Substitutions in a minibinder against a MarR-type protein

The target, an HTH marR-type domain-containing protein from Bacillales: MQQTSIFKLIHAIEFMNNENIKRFTKAFPYPLGISPILVLGELQTKGPQKQVELAETVGYTKGAMTSIASKLVNLGLVERLYDENDHRTIRLNITAEGEKALIIAHEIGKKVFMELFEVLSEEEINQYLRIQEKLVNGIQSRK

The starting minibinder, 63 residues long: MSEREERFKKRARKLERKTGGKHANQIQFLLFQLRVFLSDVSDDDKDEVLDILEVQLEAILSA

Computed backbone of the complex, before any changes:
Amino acid sequence: MQQTSIFKLIHAIEFMNNENIKRFTKAFPYPLGISPILVLGELQTKGPQKQVELAETVGYTKGAMTSIASKLVNLGLVERLYDENDHRTIRLNITAEGEKALIIAHEIGKKVFMELFEVLSEEEINQYLRIQEKLVNGIQSRK
Amino acid sequence: MSEREERFKKRARKLERKTGGKHANQIQFLLFQLRVFLSDVSDDDKDEVLDILEVQLEAILSA
């Protein structure tokens, strides 16, 4: 009985996460999934980087990163910078349009998340927060 | 704080690879949520956000 309720909760969480992804992707005006957005975010945060450094940081294969980088460059969200002293060294850098795309992604991401909780009263949100804090405490105690 | 954020990112990526990419979309979206929510909160609240996201990561891996 209680195992069944826990499995239902786990699947409901998975369903909610998948619906968030769908709603974000539908609302986002660029033809990009989440992976290219994460790459843009790393460039915004850490500045210009080599493709191999980005791939290692975000955990993508070299081939996947090459595809992502090319798409971002073709959309004008990223530019390639060439080193004056070594023309074989190429760094990826976010453009002004890429910065705008991240602002839009941030706004839509927050909106999609907040919209899922609109069915909850303030009291229910506080109850959910207390439950989350209890789970967090349980994880930290095992560490 | 940024060191803890980087450790969370590394752990999430390592777990995604260890599971053969089974949860790739969900982990990528979790990392996106991290970026979105950490930009809007005070430094004091960032630890709480990361605590909650660690719970969500464990839930994803259990599905």

The site is mostly helical. The binder's second helix lies against target residues including Phe24, Ile34, Leu38, His106 and Phe113. Its first helix forms salt bridges with target Glu42 and Lys46, and its third meets target Leu135, Val136 and Ile139.

Nothing here comes from experiment: the structures and the effects on binding are all computed predictions. Each mutant carries substitutions in the binder and is made from, and compared with, the running best, initially the starting design.

Problem. Binder Gln28, in the second helix, hydrogen-bonds to target Ser35 and rests against Leu38. What does Q28R do?

Solution. It is predicted to be harmless, and the running best stands. Arginine, also long and able to donate hydrogen bonds, makes both contacts.

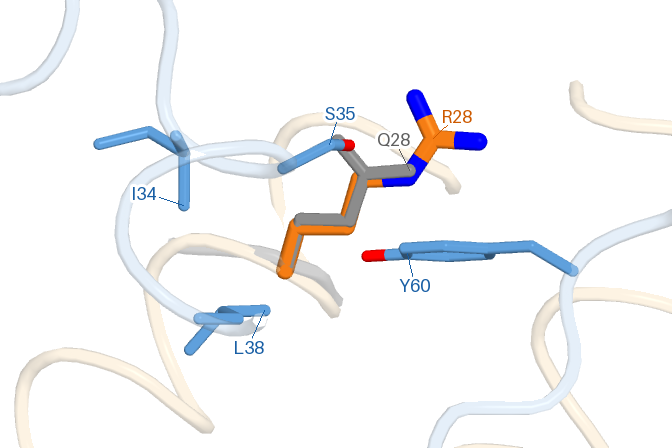
Q28R, with the old side chain gray, the new one orange, and target Ile34, Ser35, Leu38 and Tyr60 blue. Only one of the repeated predictions is pictured each time, with dashes for its possible hydrogen bonds; only those that persist from model to model count as bonds in the text.

Problem. In the same helix, binder Phe32 sits among target Phe24, Ile34, Ile37, Ala105 and Gly109, while binder Phe37 meets target Phe113. How does F32A/F37L fare?

Solution. The mutant is far inferior by the score and is dropped. It cannot be placed reliably on the target. Lost hydrophobic bulk is a plausible cause, at either position or both.

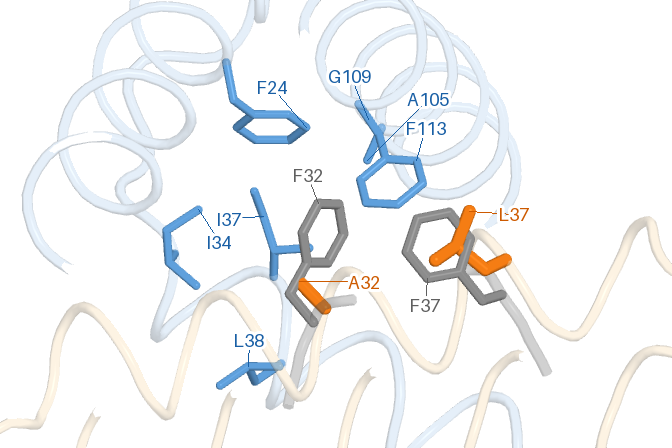
F32A/F37L, with target Phe24, Ile34, Ile37 and Phe113.

Problem. Binder Gln26 grazes target Glu14 and Asn18, and the binder's terminal Ala63 grazes target Ile10 and Glu14. What follows from Q26A/A63V?

Solution. The score is about level, so neither is kept. Both new side chains remain at the fringe of the interface, which probably explains the indifference.

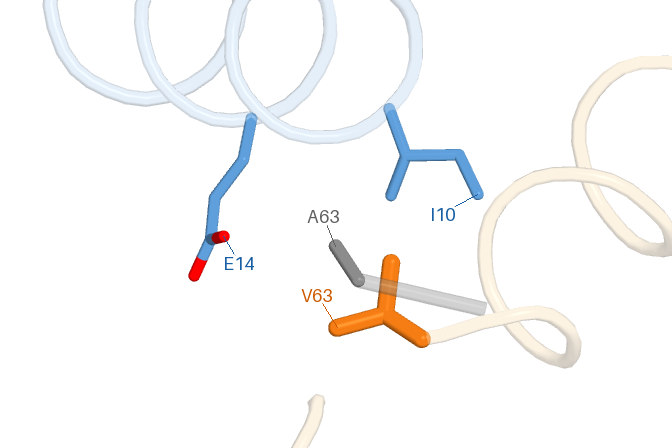
A63V, with target Ile10 and Glu14.

Problem. F32V/A63I changes the binder ring beside target Phe24 and Ile34, and the alanine near target Ile10. What happens?

Solution. The pair is predicted to be harmful and is discarded. No dependable complex emerges. Short, branched valine may underfill the hydrophobic patch, though its effect cannot be separated from the isoleucine's.

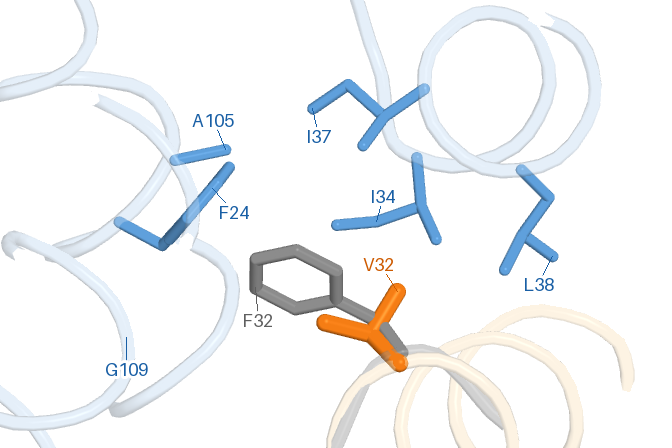
F32V, with target Phe24, Ile34, Ile37 and Leu38.

Problem. In the third helix, binder Glu48 lies near the like-charged target Glu133, and binder Ile52 skims target Gln132 and Val136. How does E48F/I52E compare?

Solution. It roughly ties and is not adopted. The phenylalanine meets target Leu129 and Glu133, and the new glutamate meets target Gln132. These contacts do not explain why removing an apparent repulsion brings no gain.

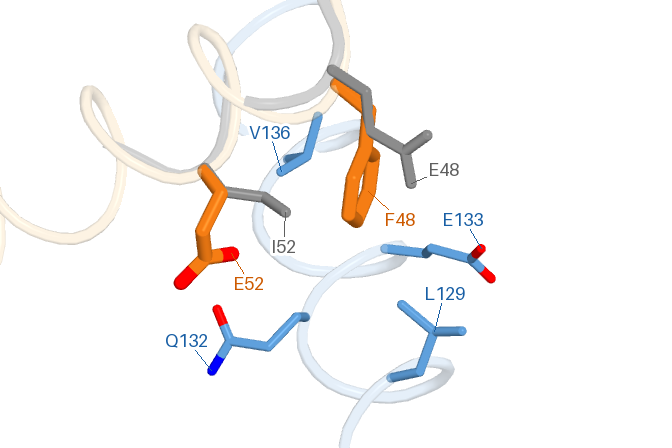
E48F/I52E, with target Leu129, Gln132, Glu133 and Val136.

Problem. Binder Arg13, in the first helix, leans on target Val58, and binder Phe32 spans the patch around target Phe24. What does R13D/F32L do?

Solution. By the score it is inferior, and it is set aside. The aspartate scarcely reaches target Val58, while leucine retains only target Phe24 and Ile34. Reduced packing or the charge reversal could be responsible.

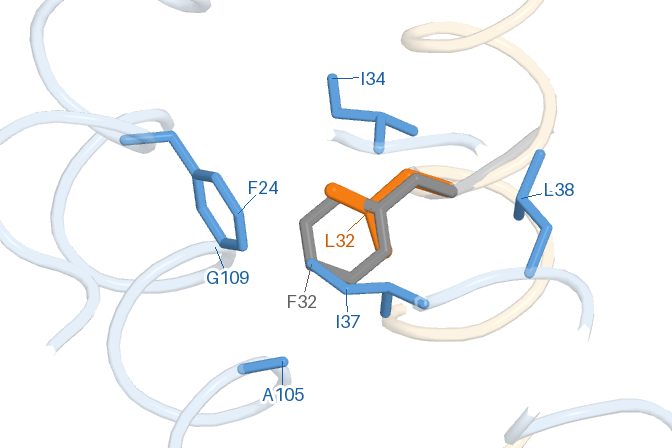
F32L, with target Phe24, Ile34, Ile37 and Ala105.

Problem. Binder Asp40, late in the second helix, hydrogen-bonds to target His106 and forms a salt bridge with Lys110. What is the effect of D40G?

Solution. It is predicted to be harmful, so aspartate stays. Glycine holds no lasting contact, and binder Ser39 also loses its bond to target His106. Binder Arg35 picks up that histidine, apparently without making up the loss.

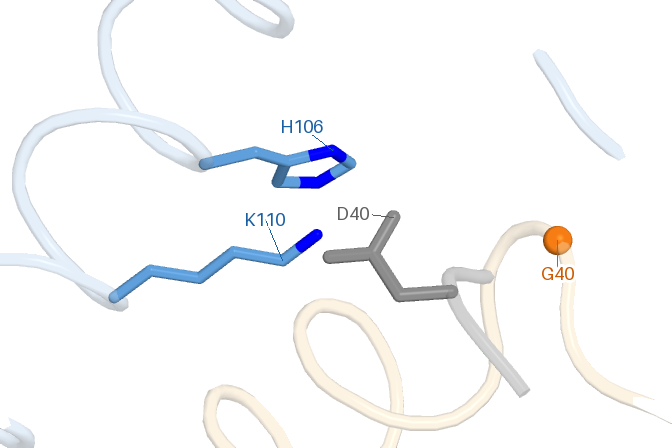
D40G, with target His106 and Lys110.

Problem. Binder Phe29 contacts target Asn20, Ile21 and Ile34, and binder Glu48 neighbors target Glu133. Where does F29M/E48Y land?

Solution. It is predicted to be neutral and is not retained. Methionine trades target Ile34 for Asn17, and tyrosine lies against target Leu129 and Glu133. A flexible hydrophobic chain seems an adequate stand-in at binder position 29, at least in this pairing.

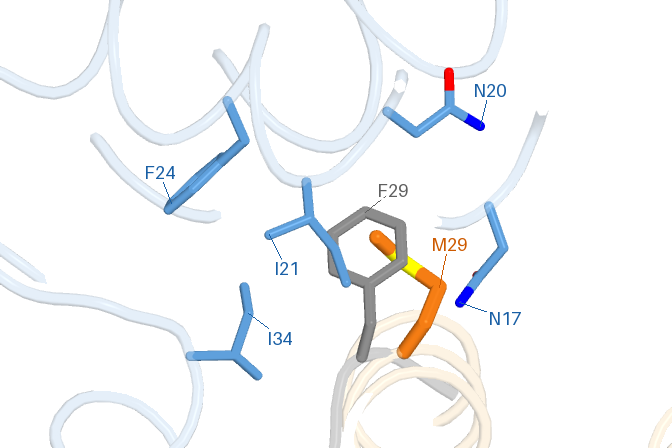
F29M, with target Asn17, Asn20, Ile21 and Ile34.

Problem. F29R/D51G alters that same phenylalanine and binder Asp51, which touches target Val136 and hydrogen-bonds to Gln140. What results?

Solution. The mutant is rejected as far inferior by the score. Its placement is uncertain. A charge beside target Ile21 and Ile34 could be costly, as could glycine, which removes a polar contact and tends to loosen helices.

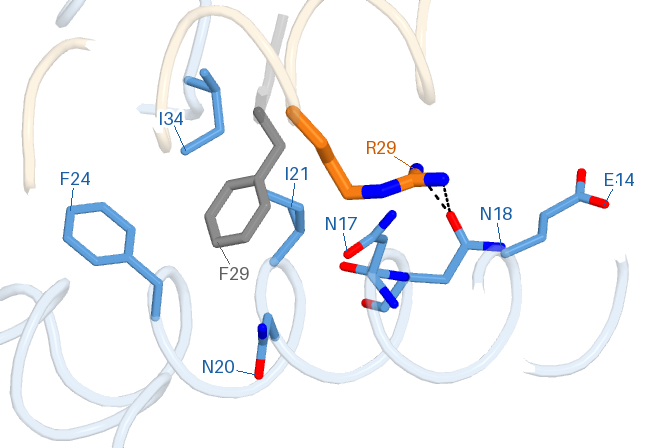
F29R, with target Asn20, Ile21, Phe24 and Ile34.

Problem. Binder Arg35 lies over target Gly41 and hydrogen-bonds to Gln44 and Thr45. How does R35K fare?

Solution. The substitution is predicted to be harmful, and arginine remains. Lysine only brushes these residues. Since the charge is unchanged, arginine's reach and multiple hydrogen-bond donors are probably what matter.

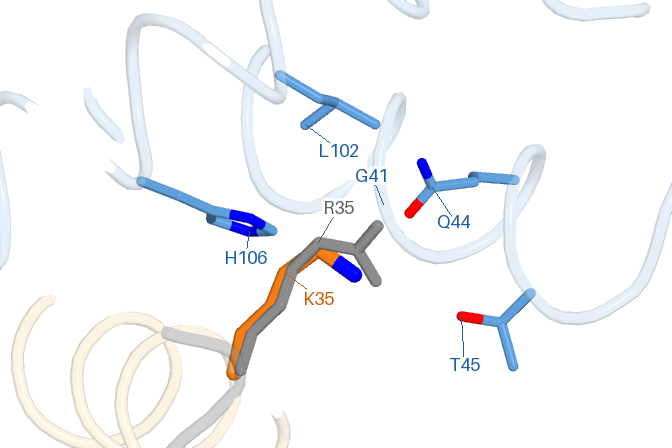
R35K, with target Gly41, Gln44, Thr45 and His106.

Problem. Binder Gln28 bonds to target Ser35, and binder Asp40 to target His106 and Lys110. What does Q28V/D40L do?

Solution. It is inferior by the score and goes no further. There is no trustworthy arrangement to inspect, but neither hydrocarbon side chain could supply the former polar bonds.

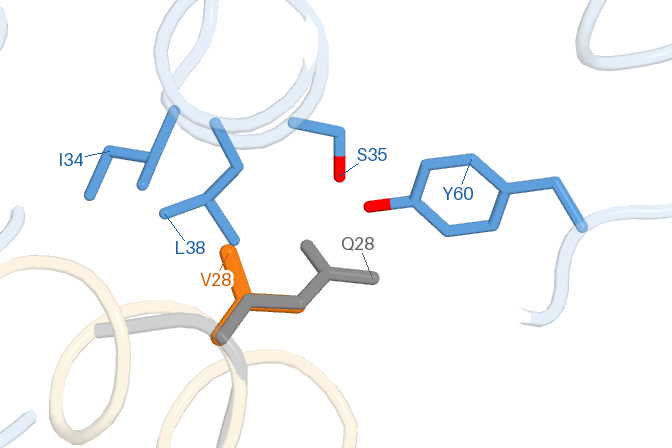
Q28V, with target Ile34, Ser35 and Leu38.

Problem. Along the third helix, binder Asp51 meets target Val136 and Gln140, and binder Glu58 meets target Ile139. What comes of D51R/E58D?

Solution. The pair is predicted to be very harmful and is dropped. The binder finds no convincing position. Both mutants that replace its Asp51 fare very poorly, suggesting that this residue matters, although neither changes it alone.

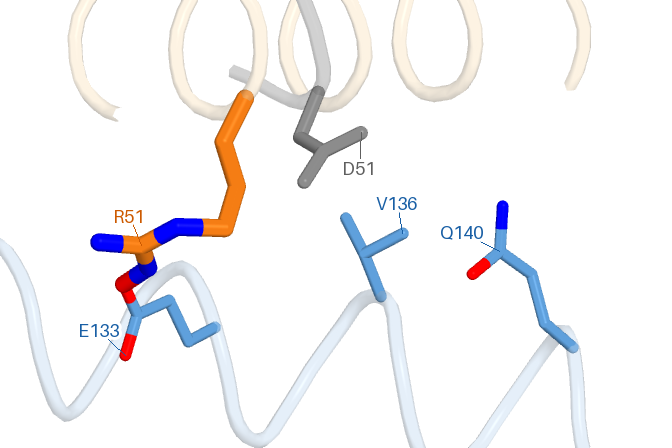
D51R, with target Glu133, Val136 and Gln140.

Problem. Binder Leu31 rests on target Leu38, and binder Arg35 bonds to target Gln44 and Thr45. How does L31Y/R35Q compare?

Solution. The running best remains superior by the score. Tyrosine adds a hydrogen bond to target Glu42, and glutamine bonds to target His106 and the Leu38 backbone. However, arginine's bonds vanish, as do those from binder Ser39 and Asp40 to target His106. The losses may outweigh the gains.

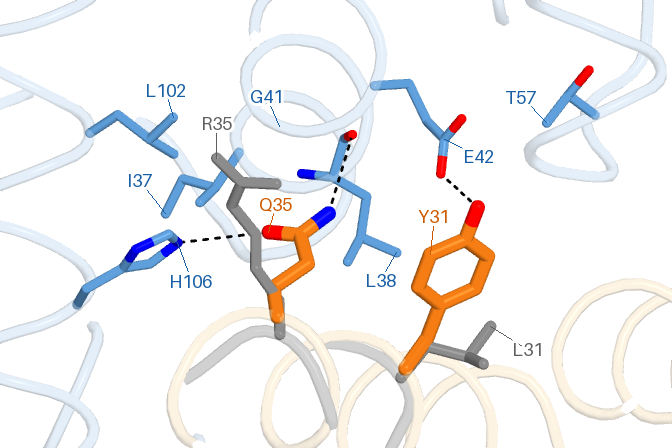
L31Y/R35Q, with target Leu38, Gly41, Glu42 and His106.

Problem. Binder Phe32 occupies the patch around target Phe24, and binder Ala63 hardly reaches target Ile10 and Glu14. What does F32L/A63M do?

Solution. Superior by the score, it becomes the running best. Leucine keeps only target Phe24, but methionine settles against target Ile10, Ile13 and Glu14. Its long hydrophobic chain plausibly reaches a surface that alanine and valine only skim. Neither substitution is tested alone, so the credit is uncertain.

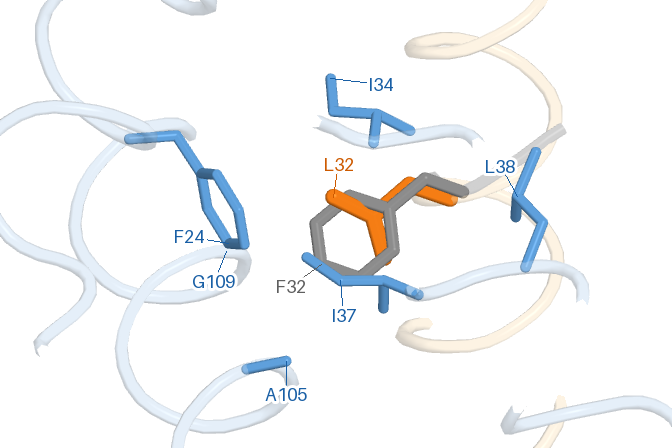
F32L, with target Phe24, Ile34, Ile37 and Ala105.

Problem. Binder Phe29 still touches target Asn20, Ile21 and Ile34. What is the effect of F29W?

Solution. It is predicted to be helpful and is carried forward. Tryptophan keeps those partners and adds target Asn17, Phe24 and Val112, while binder Leu32 regains target Ile34. The larger ring probably fills this partly hydrophobic region more completely.

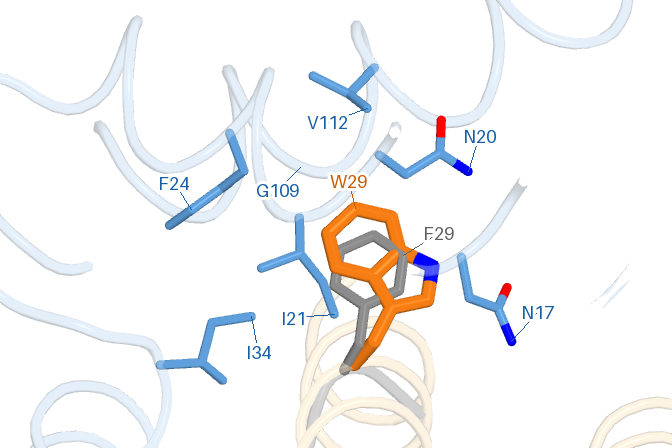
F29W, with target Asn17, Ile21, Phe24, Ile34 and Val112.

Problem. Binder Asp40 pairs with target His106 and Lys110, and binder Ala59, in the third helix, just reaches target Ile13. How does D40E/A59F fare?

Solution. This mutant is superior by the score, and both substitutions join the running best. Glutamate preserves the hydrogen bond and salt bridge while adding packing against both partners. Phenylalanine contacts target Ile10, Ile13 and Leu135, though binder Glu58 leaves target Ile139. Added packing at either substituted position could explain the gain.

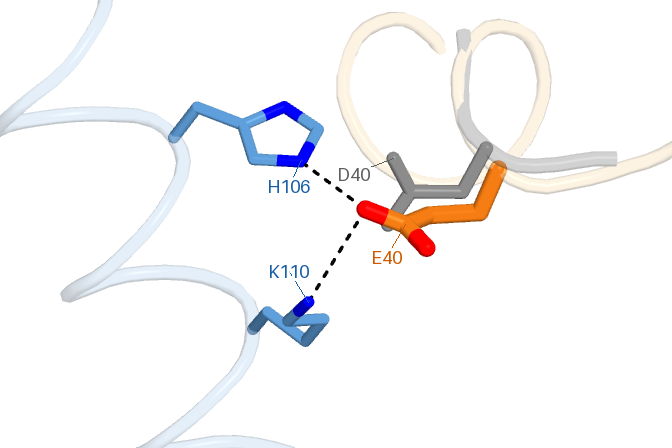
D40E, with target His106 and Lys110.

Problem. Binder Gln28 now lies against target Ile34 as well as Leu38, and still bonds to Ser35. What does Q28R do in this setting?

Solution. The score hardly moves, and glutamine stays. Arginine reproduces the same contacts, so its charge appears to add little.

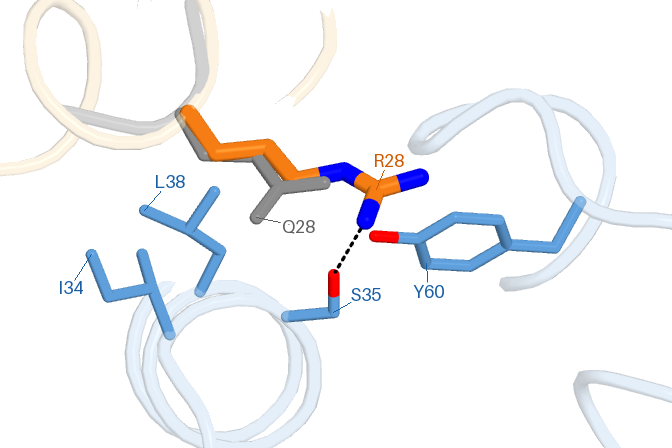
Q28R, with target Ile34, Ser35, Leu38 and Tyr60.

Problem. Binder Lys9 forms a salt bridge with target Glu42, close to the like-charged Lys46. Binder Gln26 now hydrogen-bonds to target Asn17 and Asn18. What follows from K9M/Q26N?

Solution. The pair is predicted to be harmful and is not kept. Methionine cannot form the salt bridge, binder Arg13 loses its own bridge to target Glu42, and the shorter asparagine bonds only to target Asn17. Either set of polar losses may be the cause.

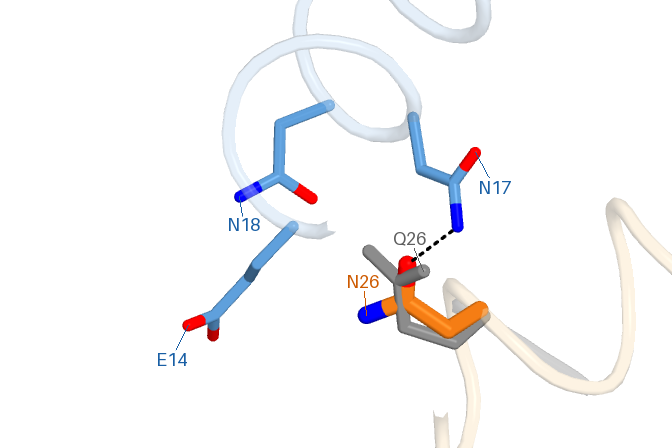
Q26N, with target Glu14, Asn17 and Asn18.

Problem. Binder Gln28 contacts target Ile34, Ser35 and Leu38, while binder Gln33 lies against target Phe113. How does Q28R/Q33L compare?

Solution. It is predicted to be harmless, leaving the running best unchanged. Both new residues keep the old partners, and the more hydrophobic leucine brings no evident advantage in this pairing.

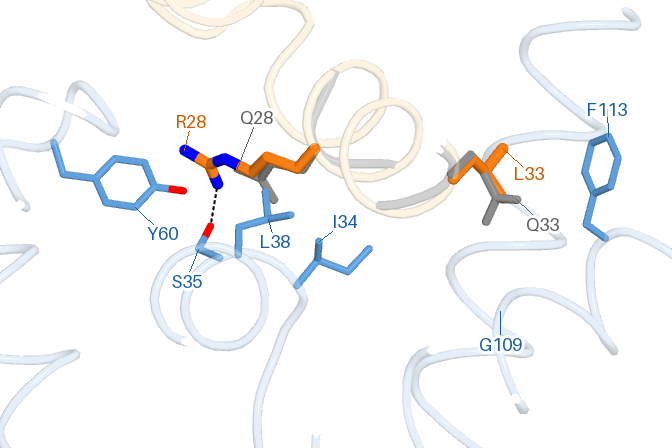
Q28R/Q33L, with target Ile34, Ser35, Leu38 and Phe113.

The overall best carries F29W/F32L/D40E/A59F/A63M. It is far superior to the starting design by the score, and its interface is predicted with confidence.

Its sequence: MSEREERFKKRARKLERKTGGKHANQIQWLLLQLRVFLSEVSDDDKDEVLDILEVQLEFILSM

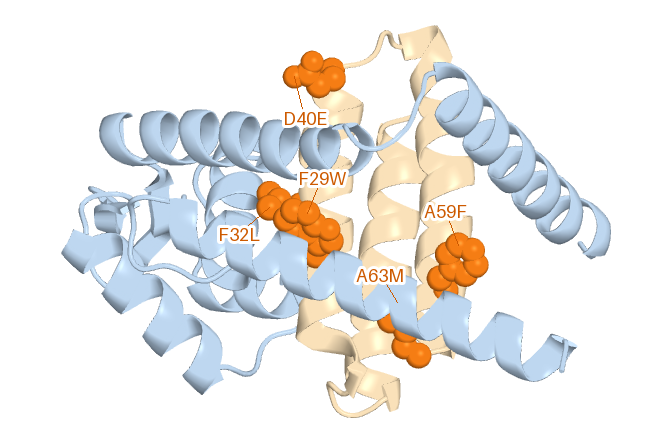
The final complex, with the target pale blue, the binder pale orange and side chains that differ from the start as orange spheres.

For this target, the predictions favor a hydrophobic center on the binder's second helix, with tryptophan at 29 and a substantial nonpolar residue such as leucine at 32, facing target Ile21, Phe24 and Ile34. They also favor designs with large hydrophobic residues at binder positions 59 and 63, reaching target Ile10 and Ile13, although each arrives with a second substitution.

Around this packing, the predictions favor specific polar partners: binder Arg35 for target Gln44 and Thr45, and an acidic residue at binder position 40 for target His106 and Lys110. Paired substitutions suggest, less firmly, keeping binder Lys9, Arg13, Gln26, Phe37 and Asp51, while position 28 accepts glutamine or arginine. The clearest things to avoid in the binder are lysine at 35 and glycine at 40. Small residues at 32, arginine at 29 and replacements for Asp51 are also suspect, though they are seen only in combination.